The target was a peptidyl-prolyl cis-trans isomerase from Naegleria, and its binding site combined strands carrying hydrophobic and polar side chains with several surrounding loops. The binder was an 82-residue minibinder. All structures and outcomes here are model predictions, unverified by experiment.

Target sequence: MSRPIVFMEFNVANKKVGRVEIELFSDIVPKTAENFRALCTGEKGQKGGKALHYKNCKVHRIEPGFCIQSGDILKGNGTGGKSIYDSGKLEDENFTVKHSGPGIVSMANSGPNTASSQFFFTMSDEALPQLDGKHVAFGKVISGYDVLKSLEQYGNRLGNVDKKVVICDCGQVQ

Starting binder: MSEQDLDHLEMAAKFILEEFGSPVTIKFEDIEFDEEKNEFTFPAVKAGGVFHVKVKVLGENRVFVRVYDEEGNLLKEQELEK

The predicted pose of the binder on its target:
């Protein structure tokens, strides 16, 4: 079975700035990849009155040279999230994929087995071994990394985002 | 906020990343400073919640960091020097 490819398009201050395409490692981390894929399409609909969908989700953290984080579909500010699964959580499936360079897509969490919908892109030209074994990496950017680089101008050393940055559209390419 | 303040707060964020594996955001508007204690207090936003953090400034390159969970339990404390 081929790896899914998803896309995300970003607005800054209500103006579209570009599109990113992400290959999902469904052969390595099928449960984690499926969660991300379905949140990109929105196919699971709503749960508890909230859309299980990344569309219109804020980019709430940008730390230039380190990461760009989004995917808080519940709160939009980093304190929430919900997986597509019944528990609303996502266990750490495995740590096979390493944070080996830029453009890795990985699950955010607050400790073992606490991931749900928040994710980040790595923005470091060097490996980030401090993340290995702690965050489940599940994909890589295959197109549009320069769009992510352009978003770094809106972040800072403490991870604040000084413009409204939003996933204005997302879905599945293949 | 001064560049030195940013240096001290960034030391705390890096410590939290190393100790807890958690990248955090520190929002400027949430930072409080106690001049008598020479201490910053702020929430550090992690995935799915916050840490409550105190950073006591001991010198230009030295801080003492305390990290608490949302219930107020001390998780880790350490003197840092860059």
């Amino acid at each position: 079975m081929s790896r899914p490819i998803v896309f995300m398009e970003f607005n800054v201050a209500n103006k579209k700035v570009g599109r990113v395409e992400i290959e999902l490692f469904s052969d390595i981390v099928p449960k984690t990849a499926e969660n991300f894929r379905a949140l990109c399409t929105g196919e699971k609909g709503q749960k508890g009155g909230k859309a299980l969908h990344y569309k219109n989700c804020k980019v709430h953290r940008i730390e230039p040279g380190f990461c760009i984080q989004s995917g808080d579909i519940l709160k939009g500010n980093g304190t929430g999230g919900k997986s597509i699964y019944d528990s609303g959580k996502l266990e750490d499936e495995n740590f096979t994929v390493k944070h080996s360079g830029p453009g890795i897509v990985s699950m955010a969490n607050s400790g073992p087995n606490t991931a749900s919908s928040q994710f980040f892109f790595t923005m470091s030209d060097e490996a980030l071994p401090q993340l290995d074994g702690k965050h489940v990496a599940f994909g890589k950017v295959i197109s549009g990394y320069d769009v992510l680089k352009s978003l770094e101008q809106y972040g800072n050393r403490l991870g604040n985002v000084d413009k409204k940055v939003v996933i204005c559209d997302c879905g599945q390419v293949q | 906020m001064s560049e030195q303040d940013l240096d001290h707060l960034e030391m705390a964020a890096k410590f939290i990343l190393e100790e807890f594996g958690s990248p955090v955001t520190i929002k400027f508007e949430d930072i409080e400073f106690d001049e008598e204690k020479n201490e910053f207090t702020f929430p550090a936003v992690k995935a799915g919640g916050v840490f409550h953090v105190k950073v006591k400034v001991l010198g230009e390159n030295r801080v003492f960091v305390r990290v608490y969970d949302e219930e107020g339990n001390l998780l880790k404390e350490q003197e840092l020097e860059k």

Initially, the binder's first helix lay against target R157, L158 and F66. Its loop at 21–28 ran past target H135, R61 and N160, and residues 45–48 met target G78 and A108–S110. Below, residues numbered 60 or higher are the target's and the rest are the binder's. Each candidate was made from the best design so far, the baseline.

## Candidate 1: L17S and K27R

In the computational screen, L17S with K27R was predicted to weaken binding greatly. Helix residue L17 had rested on target F66, whereas serine found no lasting partner. Loop position 27 only grazed the target either way, so lost hydrophobic packing seems the likelier cause.

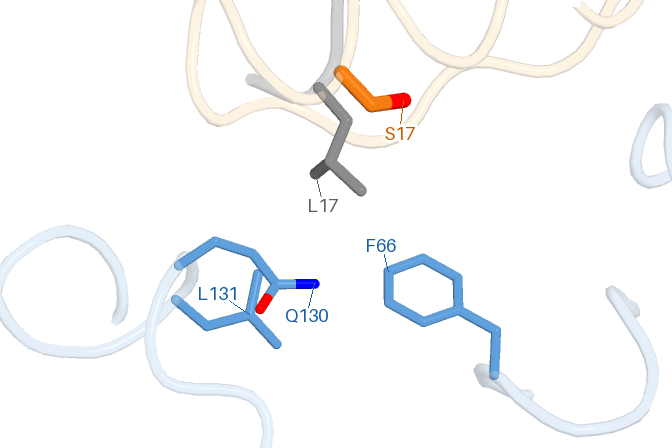
L17S near target F66, Q130 and L131, with the old side chain gray, the new one orange and target residues blue. Each close-up shows one of several predicted models, with close polar atoms joined by dashes; the discussion ignores those that don't recur across predictions.

## Candidate 2: A47H

The binder bearing A47H was predicted to stick far worse than the baseline. Histidine kept this loop residue's contacts with target A108, N109 and S110 and added A115 and Q118, while binder K46 left S110. The ring may have been too bulky or polar for the space.

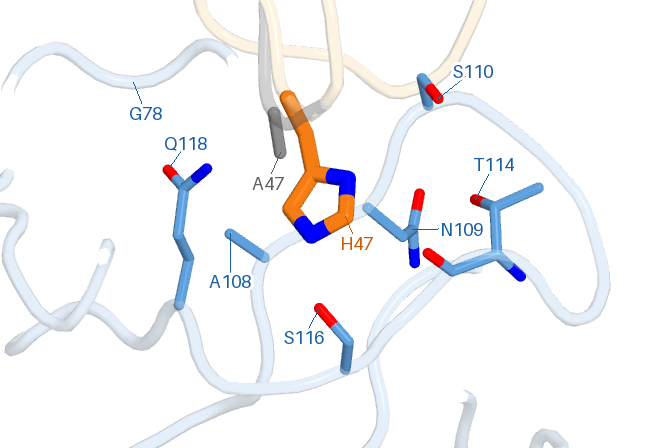
A47H among target A108, N109, S110 and Q118.

## Candidate 3: T25V and F28H

The T25V and F28H edits compromised predicted affinity. Valine, lacking a hydroxyl, lost the hydrogen bond to target R61, along with contact with G159. Histidine gave up F28's packing against N156 and L158 and its backbone bond to N160. Either loop edit could have been responsible.

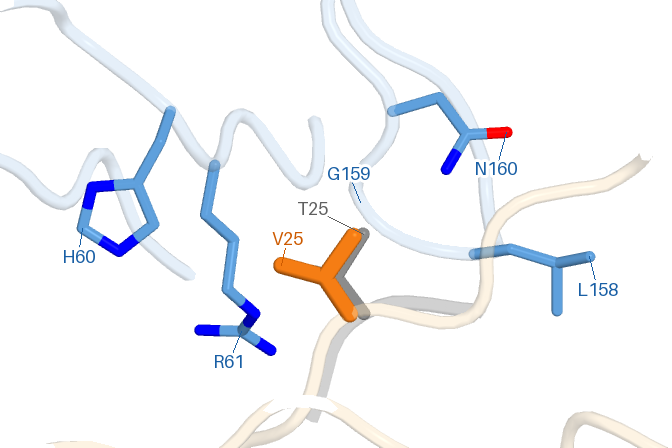
T25V beside target R61 and G159.

## Candidate 4: G21D

Against the baseline, G21D lowered computed affinity. Aspartate kept the backbone hydrogen bond to target H135 and added a salt bridge to K134, so the contacts do not explain the decline.

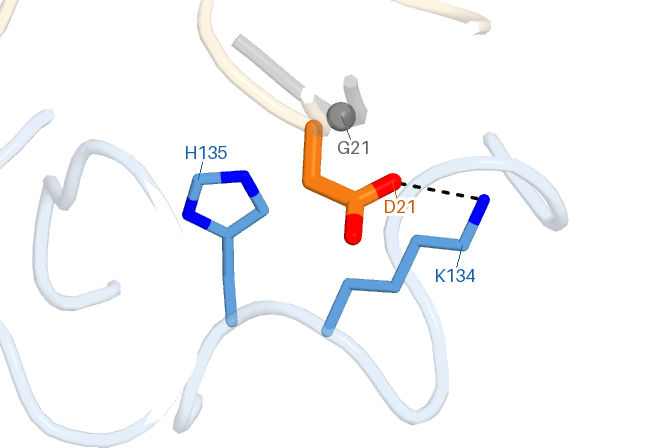
G21D with target K134 and H135.

## Candidate 5: G21S and P23L

G21S with P23L was predicted to benefit binding, and both edits were carried forward. Serine preserved the backbone bond to target H135. Where proline had touched only F66, leucine also reached Q69 and F120, plausibly filling this largely hydrophobic patch better. Elsewhere, binder L17 gained target L131 and T25 lost its hydrogen bond to R61. Neither edit was tested alone, so the credit belongs to the pair.

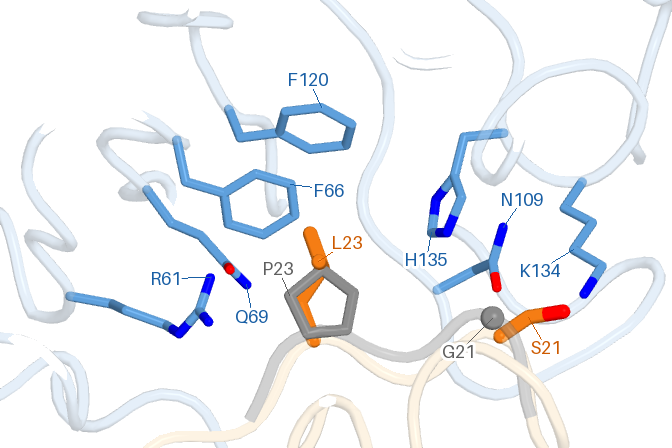
P23L and G21S with target F66, Q69, F120 and H135.

## Candidate 6: K27F and F28D

With K27F and F28D applied, modelled binding was reduced. Position 27 remained peripheral. Aspartate at 28 held the backbone bond to target N160 but lost the packing against N156 and L158, suggesting, as F28H did, that the phenyl ring was useful.

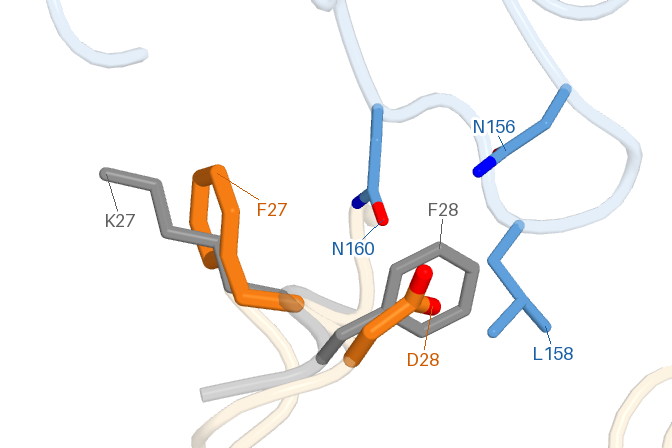
F28D and K27F near target N156, L158 and N160.

## Candidate 7: D7P and G48L

D7P with G48L was predicted to weaken binding severely, and the model could not place the binder reliably. D7 had formed a salt bridge with target R157, and G48 a backbone hydrogen bond with T79. Proline may have disrupted the helix, or leucine crowded the loop, but neither explanation could be checked.

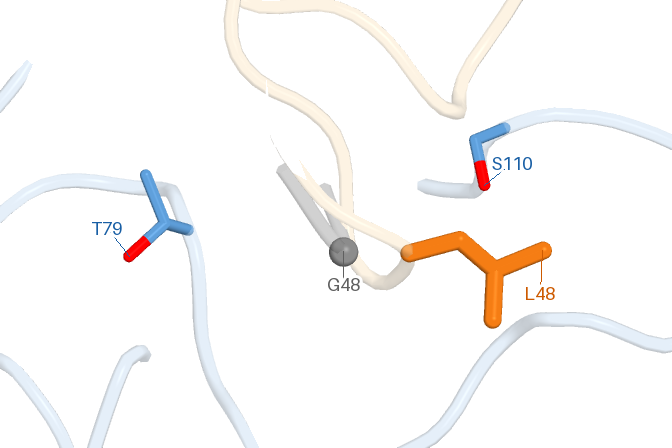
G48L laid onto the earlier design's pose, beside target T79 and S110.

## Candidate 8: L17K

The binder carrying L17K was expected to hold the target far less well than the baseline. Lysine still touched target F66 and paired with E63, but it lost L131 and brought positive charge close to R61. The salt bridge apparently could not compensate.

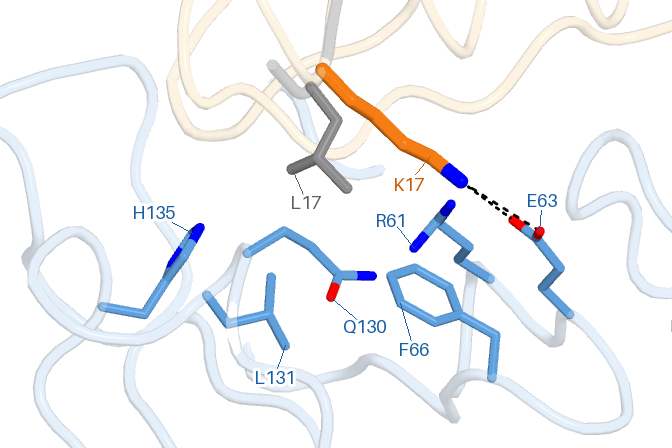
L17K among target R61, E63, F66 and L131.

## Candidate 9: L17I

The L17I edit cost predicted affinity. Isoleucine retained target F66 but lost L131. Hydrophobicity alone therefore seemed insufficient: leucine branches farther from the backbone, which may have let it span both residues.

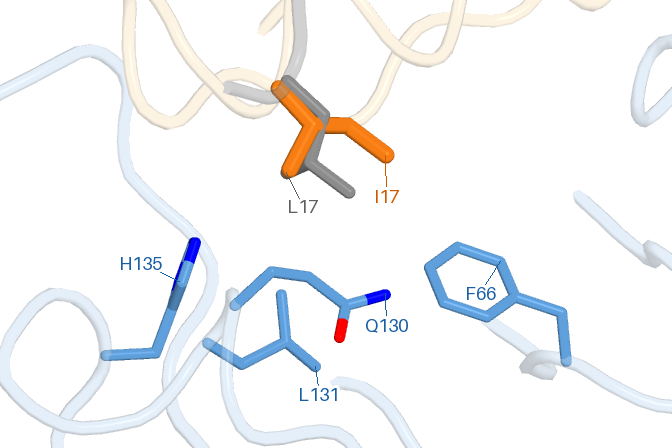
L17I beside target F66 and L131.

## Candidate 10: E10L and F20W

Relative to the baseline, E10L with F20W sharply lowered computed affinity. Leucine lay against target R157 without glutamate's salt bridge, although it also removed a like charge near E63. Tryptophan lost F20's faint contact with S110 and G111, and binder L17 and E18 lost contacts too. Either helix edit could have contributed.

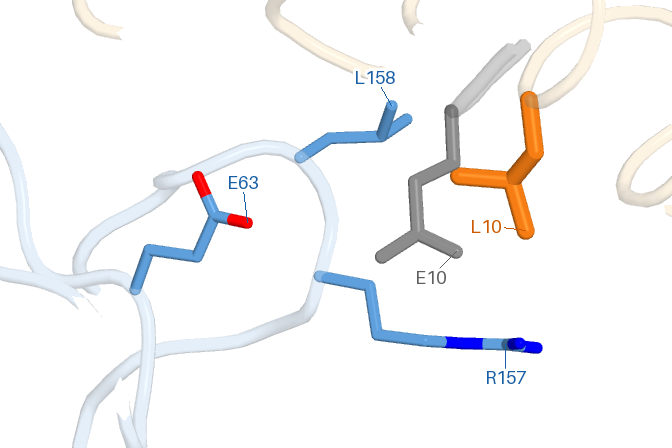
E10L near target E63, R157 and L158.

## Candidate 11: S21L and L23I

S21L with L23I was predicted to be highly detrimental to binding. Position 21 exchanged its backbone bond to target H135 for packing against K134. Isoleucine at 23 kept F120 but traded F66 and Q69 for R61 and H135. The loop probably fitted less well, through one edit or both.

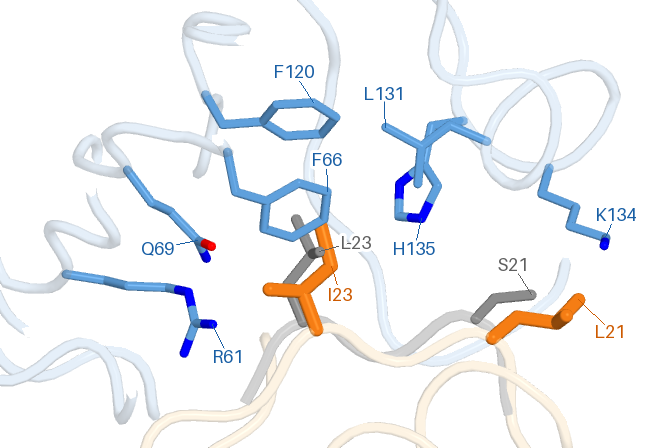
L23I and S21L with target R61, F66, F120, K134 and H135.

## Candidate 12: L23T

With L23T in place, modelled binding was greatly reduced. Threonine hydrogen-bonded to target Q69 but surrendered leucine's packing against F66, Q69 and F120. One polar bond was apparently a poor substitute for covering two aromatic side chains.

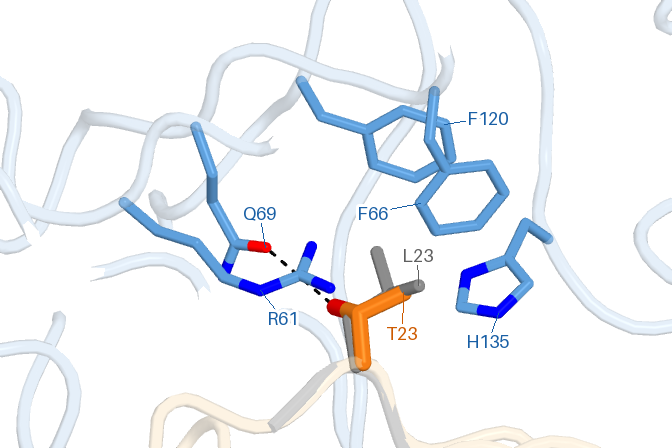
L23T facing target F66, Q69 and F120.

## Candidate 13: K46F

In the screen, K46F was predicted to weaken binding. Lysine had only brushed target G78, T79 and S110. Phenylalanine settled against S110, but binder G48 lost its backbone bond to T79, perhaps because the ring shifted the loop.

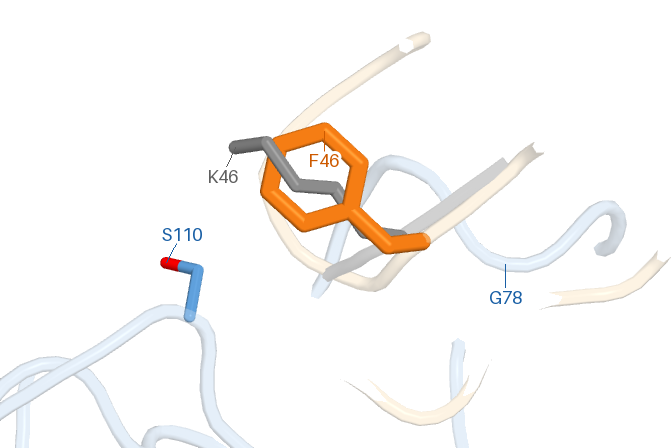
K46F near target G78 and S110.

## Candidate 14: T25S and I26T

The binder bearing T25S and I26T was predicted to stick much worse than the baseline. Serine kept target G159 and added R61, while threonine retained I26's contacts with L158 and N160. The contacts offer no clear explanation, though a more polar residue at 26 might pack less favorably against L158.

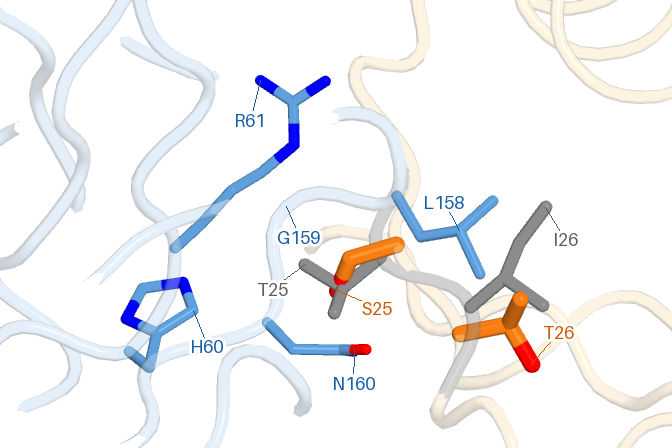
T25S and I26T alongside target R61, L158, G159 and N160.

## Candidate 15: S21Q and V24W

The S21Q and V24W edits badly compromised predicted affinity. Both positions kept their backbone bonds, and glutamine added contacts with target K134. However, binder L17, E18 and T25 lost their respective contacts with L131, K134 and G159, suggesting that the added bulk displaced neighbors.

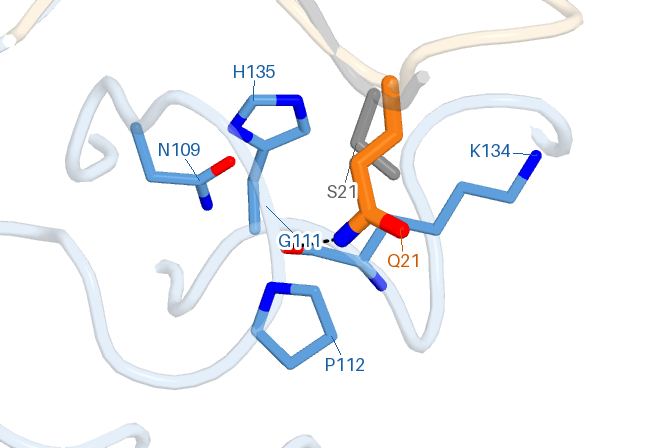
S21Q near target G111, K134 and H135.

## Candidate 16: A47V

Compared with the baseline, A47V raised computed affinity, and it was carried forward. Valine kept alanine's backbone bonds to target G78 and S110 and extended its packing from N109 to A108 and Q118. Histidine had also reached Q118 in the starting design yet fared poorly, so this recess seems to suit a compact, nonpolar side chain.

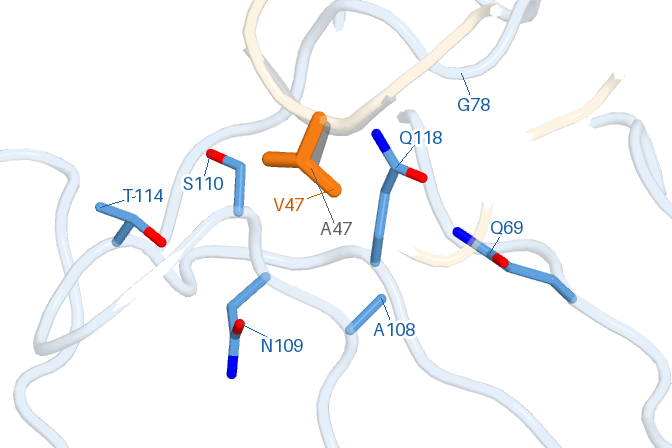
A47V among target G78, A108, N109, S110 and Q118.

## Candidate 17: S21D

S21D was predicted to be roughly neutral for binding, and serine stayed. Aspartate retained the bond to target H135, touched G111 and formed a salt bridge with K134, while binder L23 lost contact with H135. As with G21D, the charge pair brought no gain, possibly because shedding water offset its attraction.

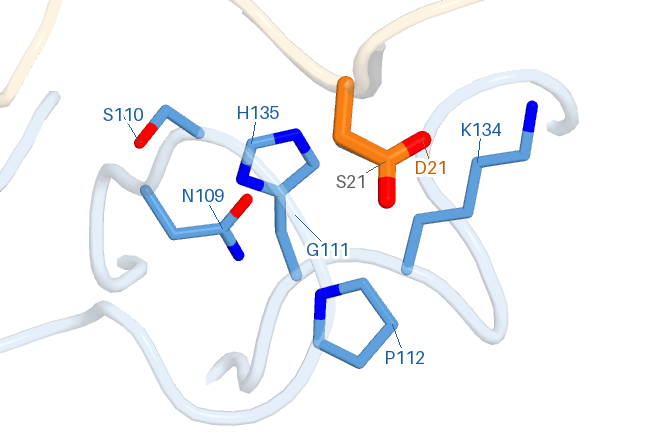
S21D beside target G111, K134 and H135.

## Candidate 18: M1L and E10Q

With M1L and E10Q applied, modelled binding was about maintained, and neither edit was kept. Position 1 hardly reached target L158 in either form. Glutamine replaced the R157 salt bridge with hydrogen bonds and removed the like charge near E63, suggesting that a neutral polar residue could serve here.

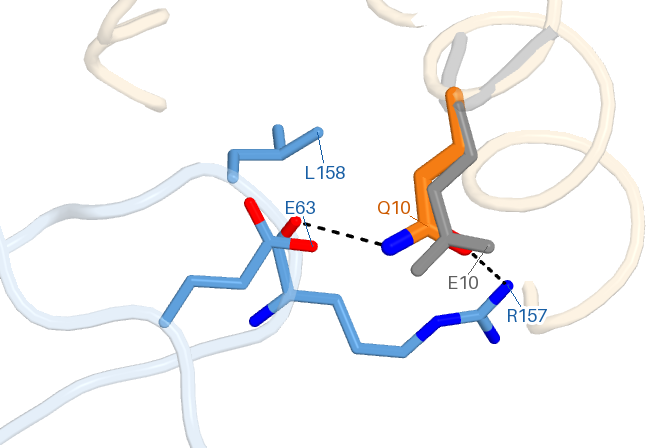
E10Q near target E63, R157 and L158.

## The final design

The best design was candidate 16, which carried G21S, P23L and A47V. It had a confidently modelled interface and was predicted to bind far better than the start.

Final binder: MSEQDLDHLEMAAKFILEEFSSLVTIKFEDIEFDEEKNEFTFPAVKVGGVFHVKVKVLGENRVFVRVYDEEGNLLKEQELEK

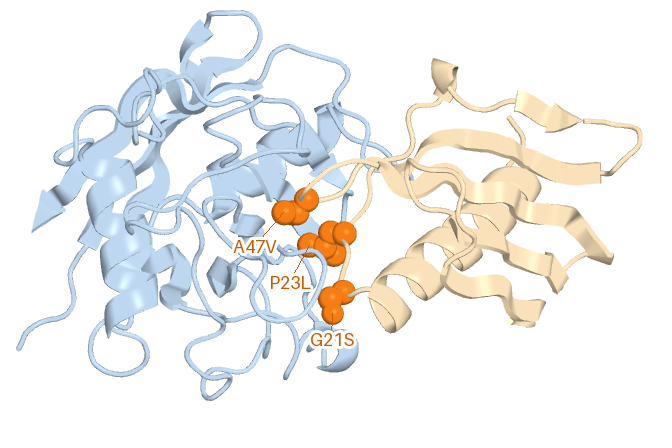
The final complex, with the target pale blue, the binder pale orange and side chains that differ from the start as orange spheres.

The predictions favored closely fitted hydrophobic residues on the binder: leucine at 17 near target L131, leucine at 23 against F66 and F120, and valine at 47 against A108, N109 and Q118. Paired edits also supported keeping I26 and F28 against target L158. Acidic E3, D7 and E10 engaged target R157, with glutamine apparently tolerated at 10, while backbone hydrogen bonds, including those from S21, V24 and G48, secured the loops.

The predictions disfavored polar replacements at 17 and 23, isoleucine at 17, and rings at 46 and 47. Bulk at 21, 24 or 48 and proline in the helix were also suspect, though tested only in pairs. Extra salt bridges never improved predicted binding, and the favored designs added modest nonpolar packing while keeping the loops hydrogen-bonded to the target.